Target, a DUF5655 domain-containing protein from Bacteroidota (possibly one domain of it): MWTCPSCNRTFRNTNQMHTCKKVDMESFFLRRPPHFRGLYELIKKKTEMFGDFREEAVPPDVVFFKTKSTFLAVKIKKKWIDIQFFLDHLEDVPPVKKHLQTSKRRIAHLVSVDCEEDIDRQLMDWIKASYELISGA

Starting binder, a 117-residue nanobody: QVQLVESGGGLVQAGDSLRLSCAASGRTFSIFWMGWFRQAPGKERERVASIFIEDGSTDYADSVKGRFTISRDNAKRTLYLQMNTLKPEDTAVYYCAALDWNFNFYWGQGTQVTVSS

The site was a stretch of target strands, including Phe64, Phe86, Leu100 and Leu110, bordered by loops carrying Ser69, Thr70, Thr102, Lys104 and Arg106. The binder's CDR3 laid Trp101 and Phe103 on the strands, while its Phe32, Trp33 and Phe52 gathered around target Thr102. Acidic binder residues in and beside CDR2 paired with target Lys66, Lys104 and Arg106.

Numbering ran sequentially along each chain, not by an antibody scheme. All structures and binding effects here were computed, and none was measured.

Round 1 changed binder Asp55 to Ser in CDR2, which was predicted to weaken binding. The aspartate had formed a salt bridge with target Arg106 and a hydrogen bond with target Ser69. The shorter, uncharged serine only grazed Ser69, so the loss of those polar links was the likely cost. The starting design remained the current lead.

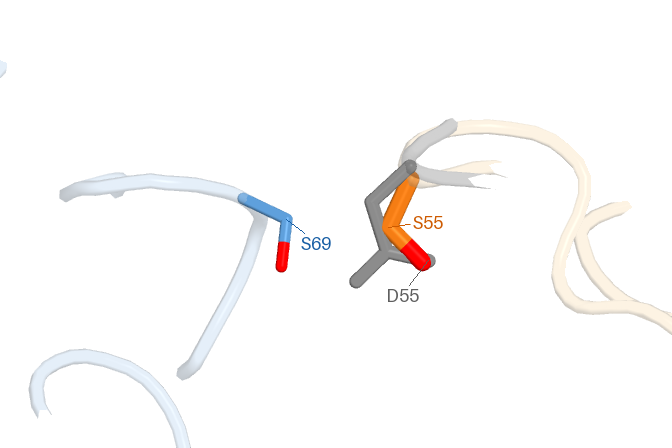
Asp55 to Ser beside target Ser69, with the old side chain in gray, the new one in orange and the target in blue. Here and below, any dashes link polar atoms that lie close in one sampled model; the text goes by what most predictions agree on, which may be fewer bonds.

In round 2, Ser57 to Asp, also in CDR2, was predicted to improve binding. Serine had hardly reached target Arg106, whereas aspartate lay against it and formed a salt bridge. The arginine apparently had room for an acidic partner alongside binder Asp55. This variant became the current lead.

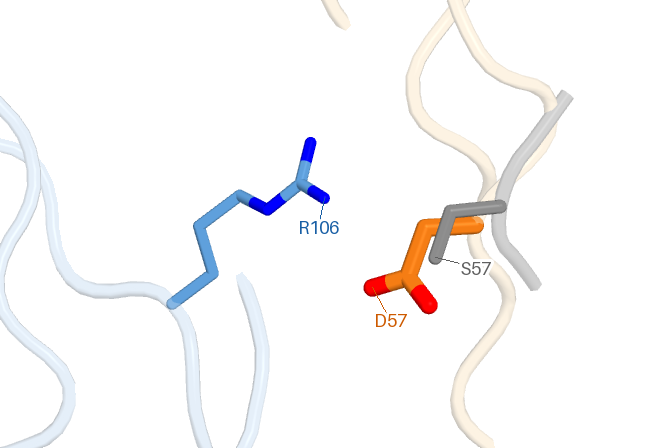
Ser57 to Asp, shown with target Arg106.

Round 3 combined Phe29 to Arg with Asp59 to Lys, and the result was expected to be a much weaker binder. Phe29 in CDR1 had rested on target Val58. Asp59 in CDR2 had lain against target Ser103 and Lys104, hydrogen bonding to the lysine's backbone. The variant could not be placed reliably on the target. Repulsion between the new lysine and Lys104 was plausible, but the round did not separate the mutations, and neither was kept.

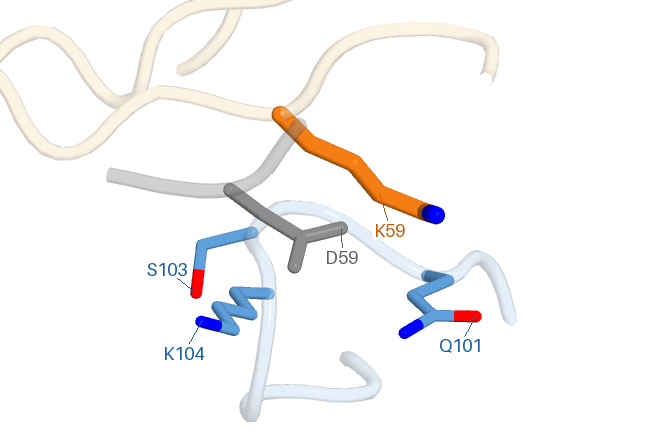
Asp59 to Lys, with target Gln101, Ser103 and Lys104.

With Phe52 to Leu and Asp55 to Tyr in round 4, the modelled interaction got much weaker. Leucine kept target Thr102 and Arg106 but no longer reached Phe86. Tyrosine spread over target Ser69, Phe86, Arg106 and Ile134 and hydrogen bonded to the Thr70 backbone, at the price of the salt bridge to Arg106. The wider contact apparently could not replace what the pair had removed, and both mutations were dropped.

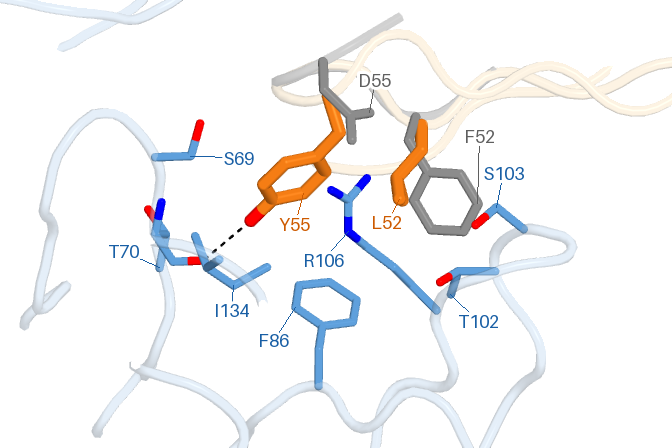
Phe52 to Leu and Asp55 to Tyr among target Ser69, Thr70, Phe86, Thr102, Arg106 and Ile134.

Round 5 made two CDR3 mutations, Leu99 to Met and Phe103 to Met, together predicted to impair binding. Met99 held on to target Leu100 and added Thr102. Met103 covered most of the strand surface that the ring had occupied, but lost target His99. Flexible chains may have fitted this surface less snugly, and a new salt bridge from binder Asp57 to target Arg105 did not compensate. The current lead stood.

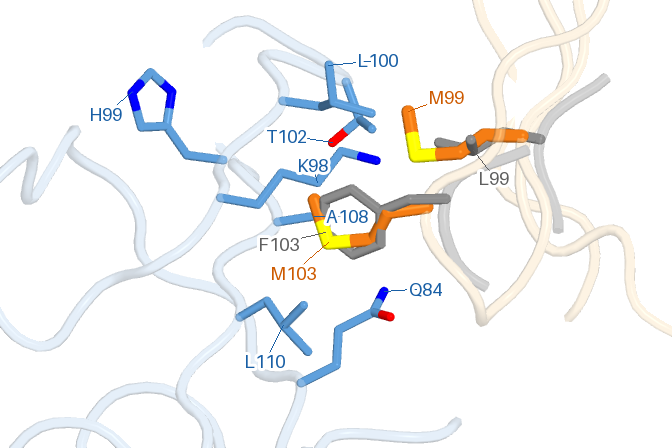
Leu99 to Met and Phe103 to Met, with target Gln84, Lys98, His99, Leu100, Thr102, Ala108 and Leu110.

Phe32 to Arg and Phe103 to Val, in round 6, were predicted to be strongly deleterious. Phe32 had sat against target Phe86 and Thr102, while arginine only brushed Phe86 and nearby residues. Valine retained just target Gln84 and Leu110 from the broad patch under Phe103. The binder shifted, and its Trp101 came off target Ala73. Lost aromatic packing was a likely cause, though neither mutation could be singled out. Both were discarded.

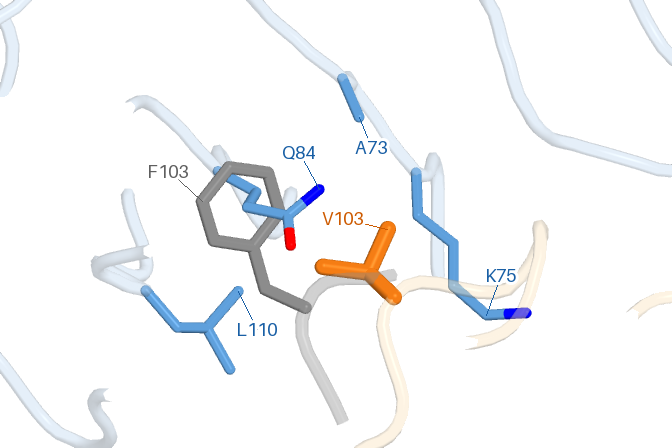
Phe103 to Val, with target Ala73, Lys75, Gln84 and Leu110.

Round 7 paired Phe52 to Ile with Asp57 to Gly and was predicted to weaken binding greatly. The mutations removed a ring that had touched target Phe86, Thr102 and Arg106, along with the salt bridge gained in round 2. No dependable bound arrangement emerged, so the new contacts could not be read. The current lead was unchanged.

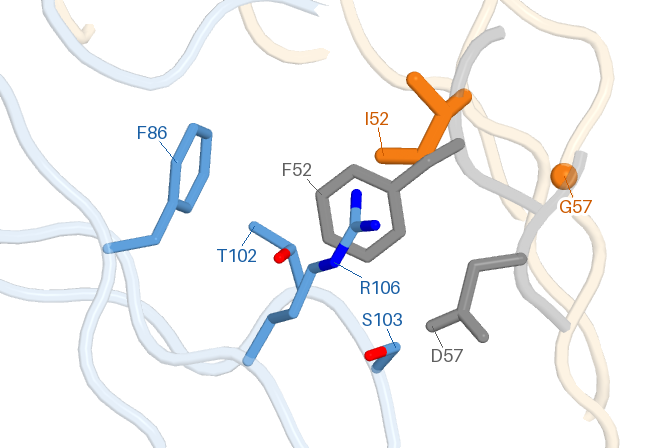
Phe52 to Ile and Asp57 to Gly, with target Phe86, Thr102, Ser103 and Arg106.

The round 8 variant, Asp59 to Ser with Trp101 to Glu, was expected to be a far weaker binder. Trp101 had covered target Phe64, Thr70, Ala73, Gln84 and Phe86, and Asp59 had held the target's Lys104 loop. The model found no convincing placement for the variant. A carboxylate would probably suit the largely nonpolar tryptophan site poorly, but the loss of Asp59 could also have contributed. Neither mutation went forward.

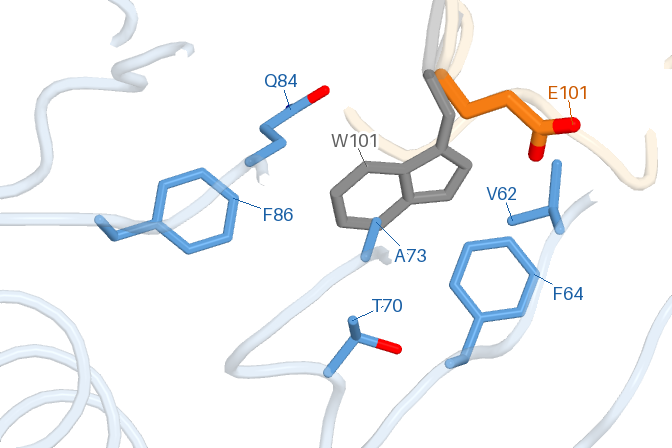
Trp101 to Glu, with target Val62, Phe64, Thr70, Ala73, Gln84 and Phe86.

Round 9 tried Asp55 to Glu alone, which was predicted to impair binding severely. Glutamate kept the salt bridge with target Arg106 but lost the hydrogen bond to Ser69, and binder Asp57 stopped packing against the arginine. Side-chain length therefore seemed to matter as well as charge. The contacts did not explain why this cost more than serine had. Asp55 stayed.

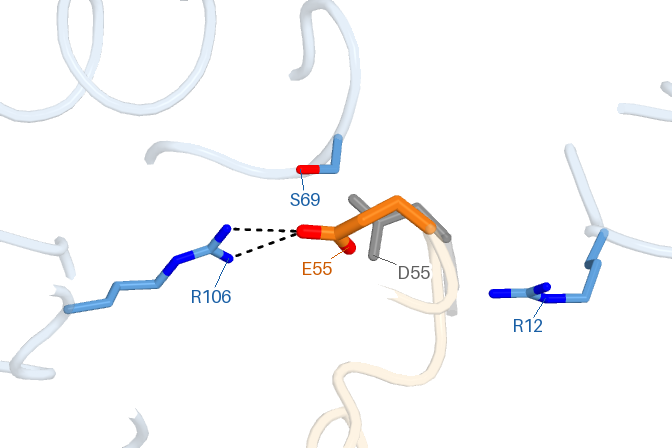
Asp55 to Glu, shown with target Arg12, Ser69 and Arg106.

In round 10, Trp33 to Asn and Glu54 to Asn made the modelled interaction far weaker. Trp33 had lain on target Thr102 and hydrogen bonded to its backbone. Glu54 had made a salt bridge with target Lys66 and hydrogen bonds to the side chain and backbone of Thr70. Short, neutral asparagines probably could not reproduce all this, although the variant's position was too uncertain to tell. The pair was set aside.

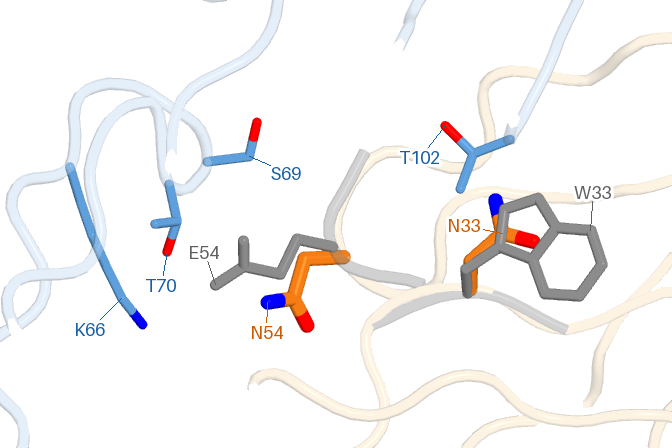
Trp33 to Asn and Glu54 to Asn, with target Lys66, Ser69, Thr70 and Thr102.

Round 11 brought Trp33 to Leu and Phe52 to Gln, a combination predicted to be deleterious. Leucine still touched target Thr102 but could not supply the hydrogen bond of the indole. Glutamine hydrogen bonded to Thr102 while giving up the ring's packing, including that on target Phe86. The binder moved, and its framework residues Tyr60 and Asp62 lost their links to target Lys104. The current lead was retained.

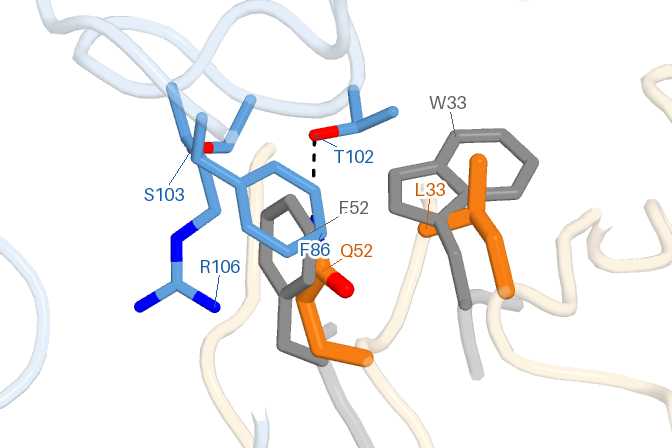
Trp33 to Leu and Phe52 to Gln, with target Phe86, Thr102, Ser103 and Arg106.

Leu99 to Phe, in round 12, was predicted to be roughly neutral. The ring kept target Leu100 and reached Thr102, but binder Phe32 lost Thr102 and binder Phe103 lost Leu100. The larger residue seemed merely to take over surface from its neighbours, and it was not adopted.

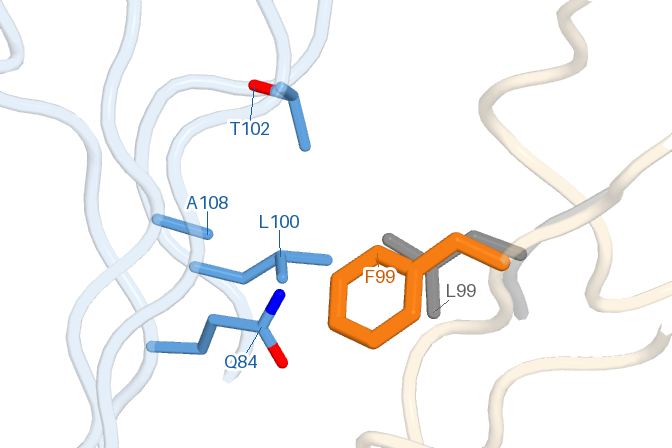
Leu99 to Phe among target Gln84, Leu100, Thr102 and Ala108.

Round 13 tested Phe52 to Ile by itself, and the modelled interaction got weaker. Like leucine and glutamine before it, isoleucine missed target Phe86. Binder Ser50 also lost its hydrogen bond to the target's Thr102 backbone, and binder Tyr60 and Asp62 let go of target Lys104. The drop was smaller than in round 7, suggesting that Asp57 to Gly had added to the damage there. Phe52 stayed.

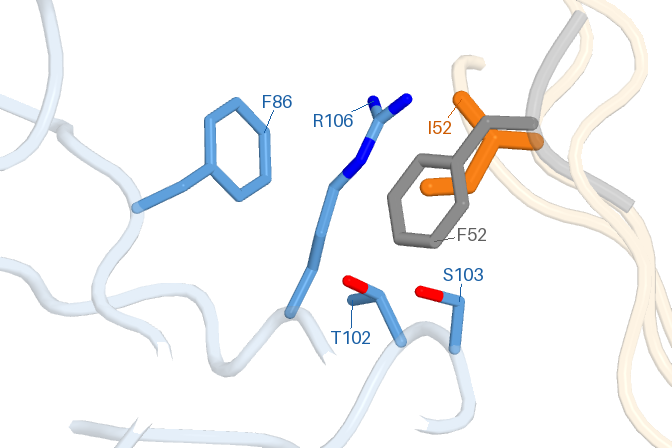
Phe52 to Ile, with target Phe86, Thr102, Ser103 and Arg106.

Round 14 changed Phe29 to Asp and Ser30 to Gly in CDR1, which together were predicted to strengthen binding. Position 29 exchanged its packing on target Val58 for a glancing touch on target His18, and position 30 had no lasting contact before or after. Binder Phe32 lost target Thr102. These contacts did not explain the gain, though the loop may have settled into a more comfortable shape. Both mutations entered the current lead.

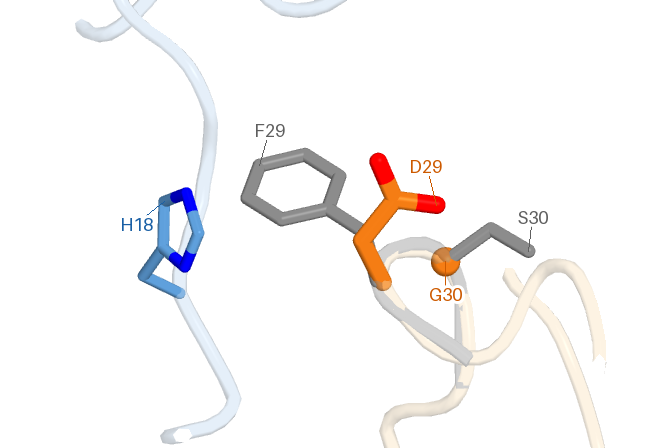
Phe29 to Asp and Ser30 to Gly, shown with target His18.

With Asp29 to Ser and Phe32 to Tyr, the round 15 variant was expected to be a stronger binder. Ser29 had no persistent partner, and Tyr32 rested on target Phe86 as phenylalanine had. Binder Trp101 gained a backbone hydrogen bond to target Gln84, while binder Phe103 lost target Leu100. The benefit may have come indirectly, through an adjustment of CDR3, and could not be assigned to either mutation. This became the current lead.

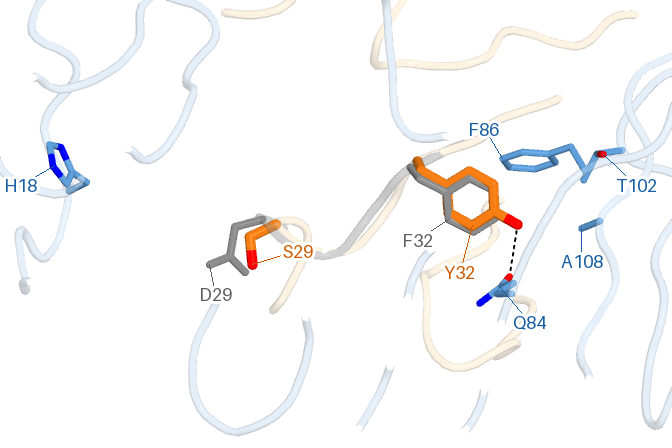
Asp29 to Ser and Phe32 to Tyr, with target His18, Gln84, Phe86, Thr102 and Ala108.

In round 16, Phe52 to Arg with Leu99 to Phe was predicted to impair binding greatly. Arginine reached target Phe86 and hydrogen bonded to the Thr70 backbone, but put a positive charge beside target Arg106, which lost its packing with binder Asp57. Phe99 again touched target Leu100 and Thr102. Since that mutation had been about neutral on an earlier lead, the arginine was the likelier cause. Neither was kept.

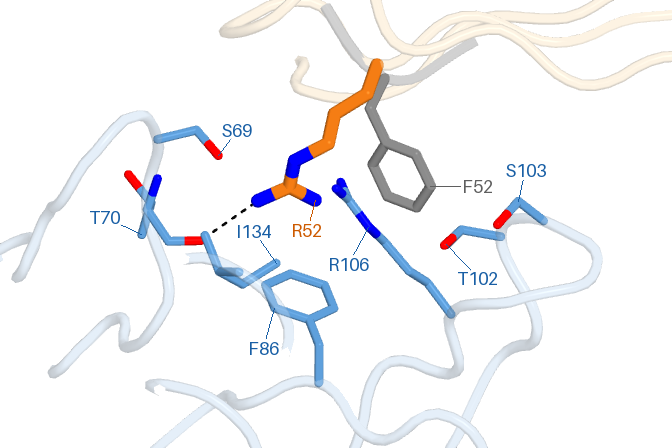
Phe52 to Arg among target Ser69, Thr70, Phe86, Thr102 and Arg106.

Round 17 changed Asp59 to Arg, a mutation predicted to be strongly deleterious. The aspartate had nestled against target Ser103 and Lys104, and without it no reliable complex was found. Repulsion from Lys104 may have contributed. However, the variants carrying lysine or neutral serine here, each with another mutation, had fared similarly, so losing the aspartate itself probably mattered. The current lead stood.

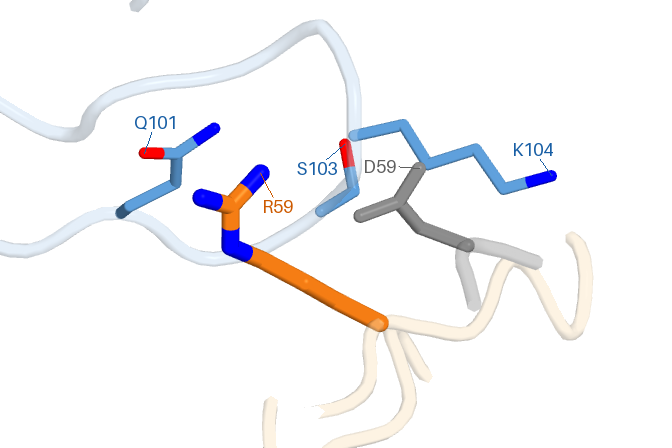
Asp59 to Arg, with target Gln101, Ser103 and Lys104.

The best design overall came from round 15 and was expected to be a much stronger binder than the start. Its net mutations were Phe29 to Ser, Ser30 to Gly, Phe32 to Tyr and Ser57 to Asp.

Final sequence: QVQLVESGGGLVQAGDSLRLSCAASGRTSGIYWMGWFRQAPGKERERVASIFIEDGDTDYADSVKGRFTISRDNAKRTLYLQMNTLKPEDTAVYYCAALDWNFNFYWGQGTQVTVSS

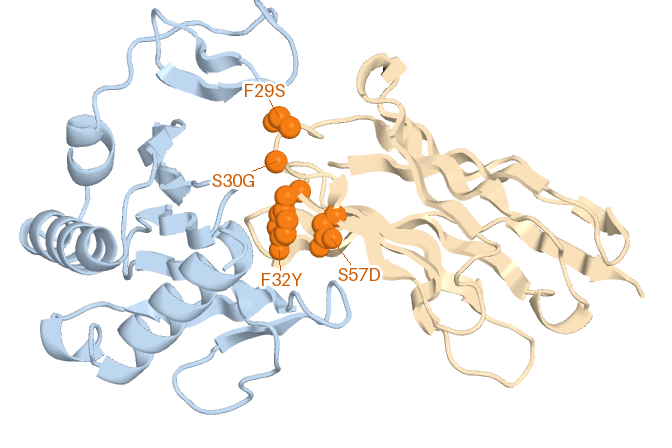
The whole final complex, with the target in pale blue, the binder in pale orange and the side chains that differ from the start as orange spheres.

The predictions favored a binder with an aromatic centre and an acidic rim. Binder Trp101 and Phe103 covered the target's strands, Tyr32 and Phe52 met target Phe86, and Trp33 held target Thr102. The case for a ring was clearest at position 52, since the others were replaced only in paired mutations. Position 99 accepted leucine or phenylalanine, and small residues at 29 and 30 were favored, in combination, without steady target contact.

At the rim, the predictions favored aspartate at binder positions 55 and 57 beside target Arg106, and at 59 against the target's Lys104 loop, with binder Glu54 and Asp62 pairing with target Lys66 and Lys104, respectively. They disfavored positive charge at binder positions 52 and 59, smaller or charged replacements for the central rings, and even the lengthening of Asp55 to glutamate.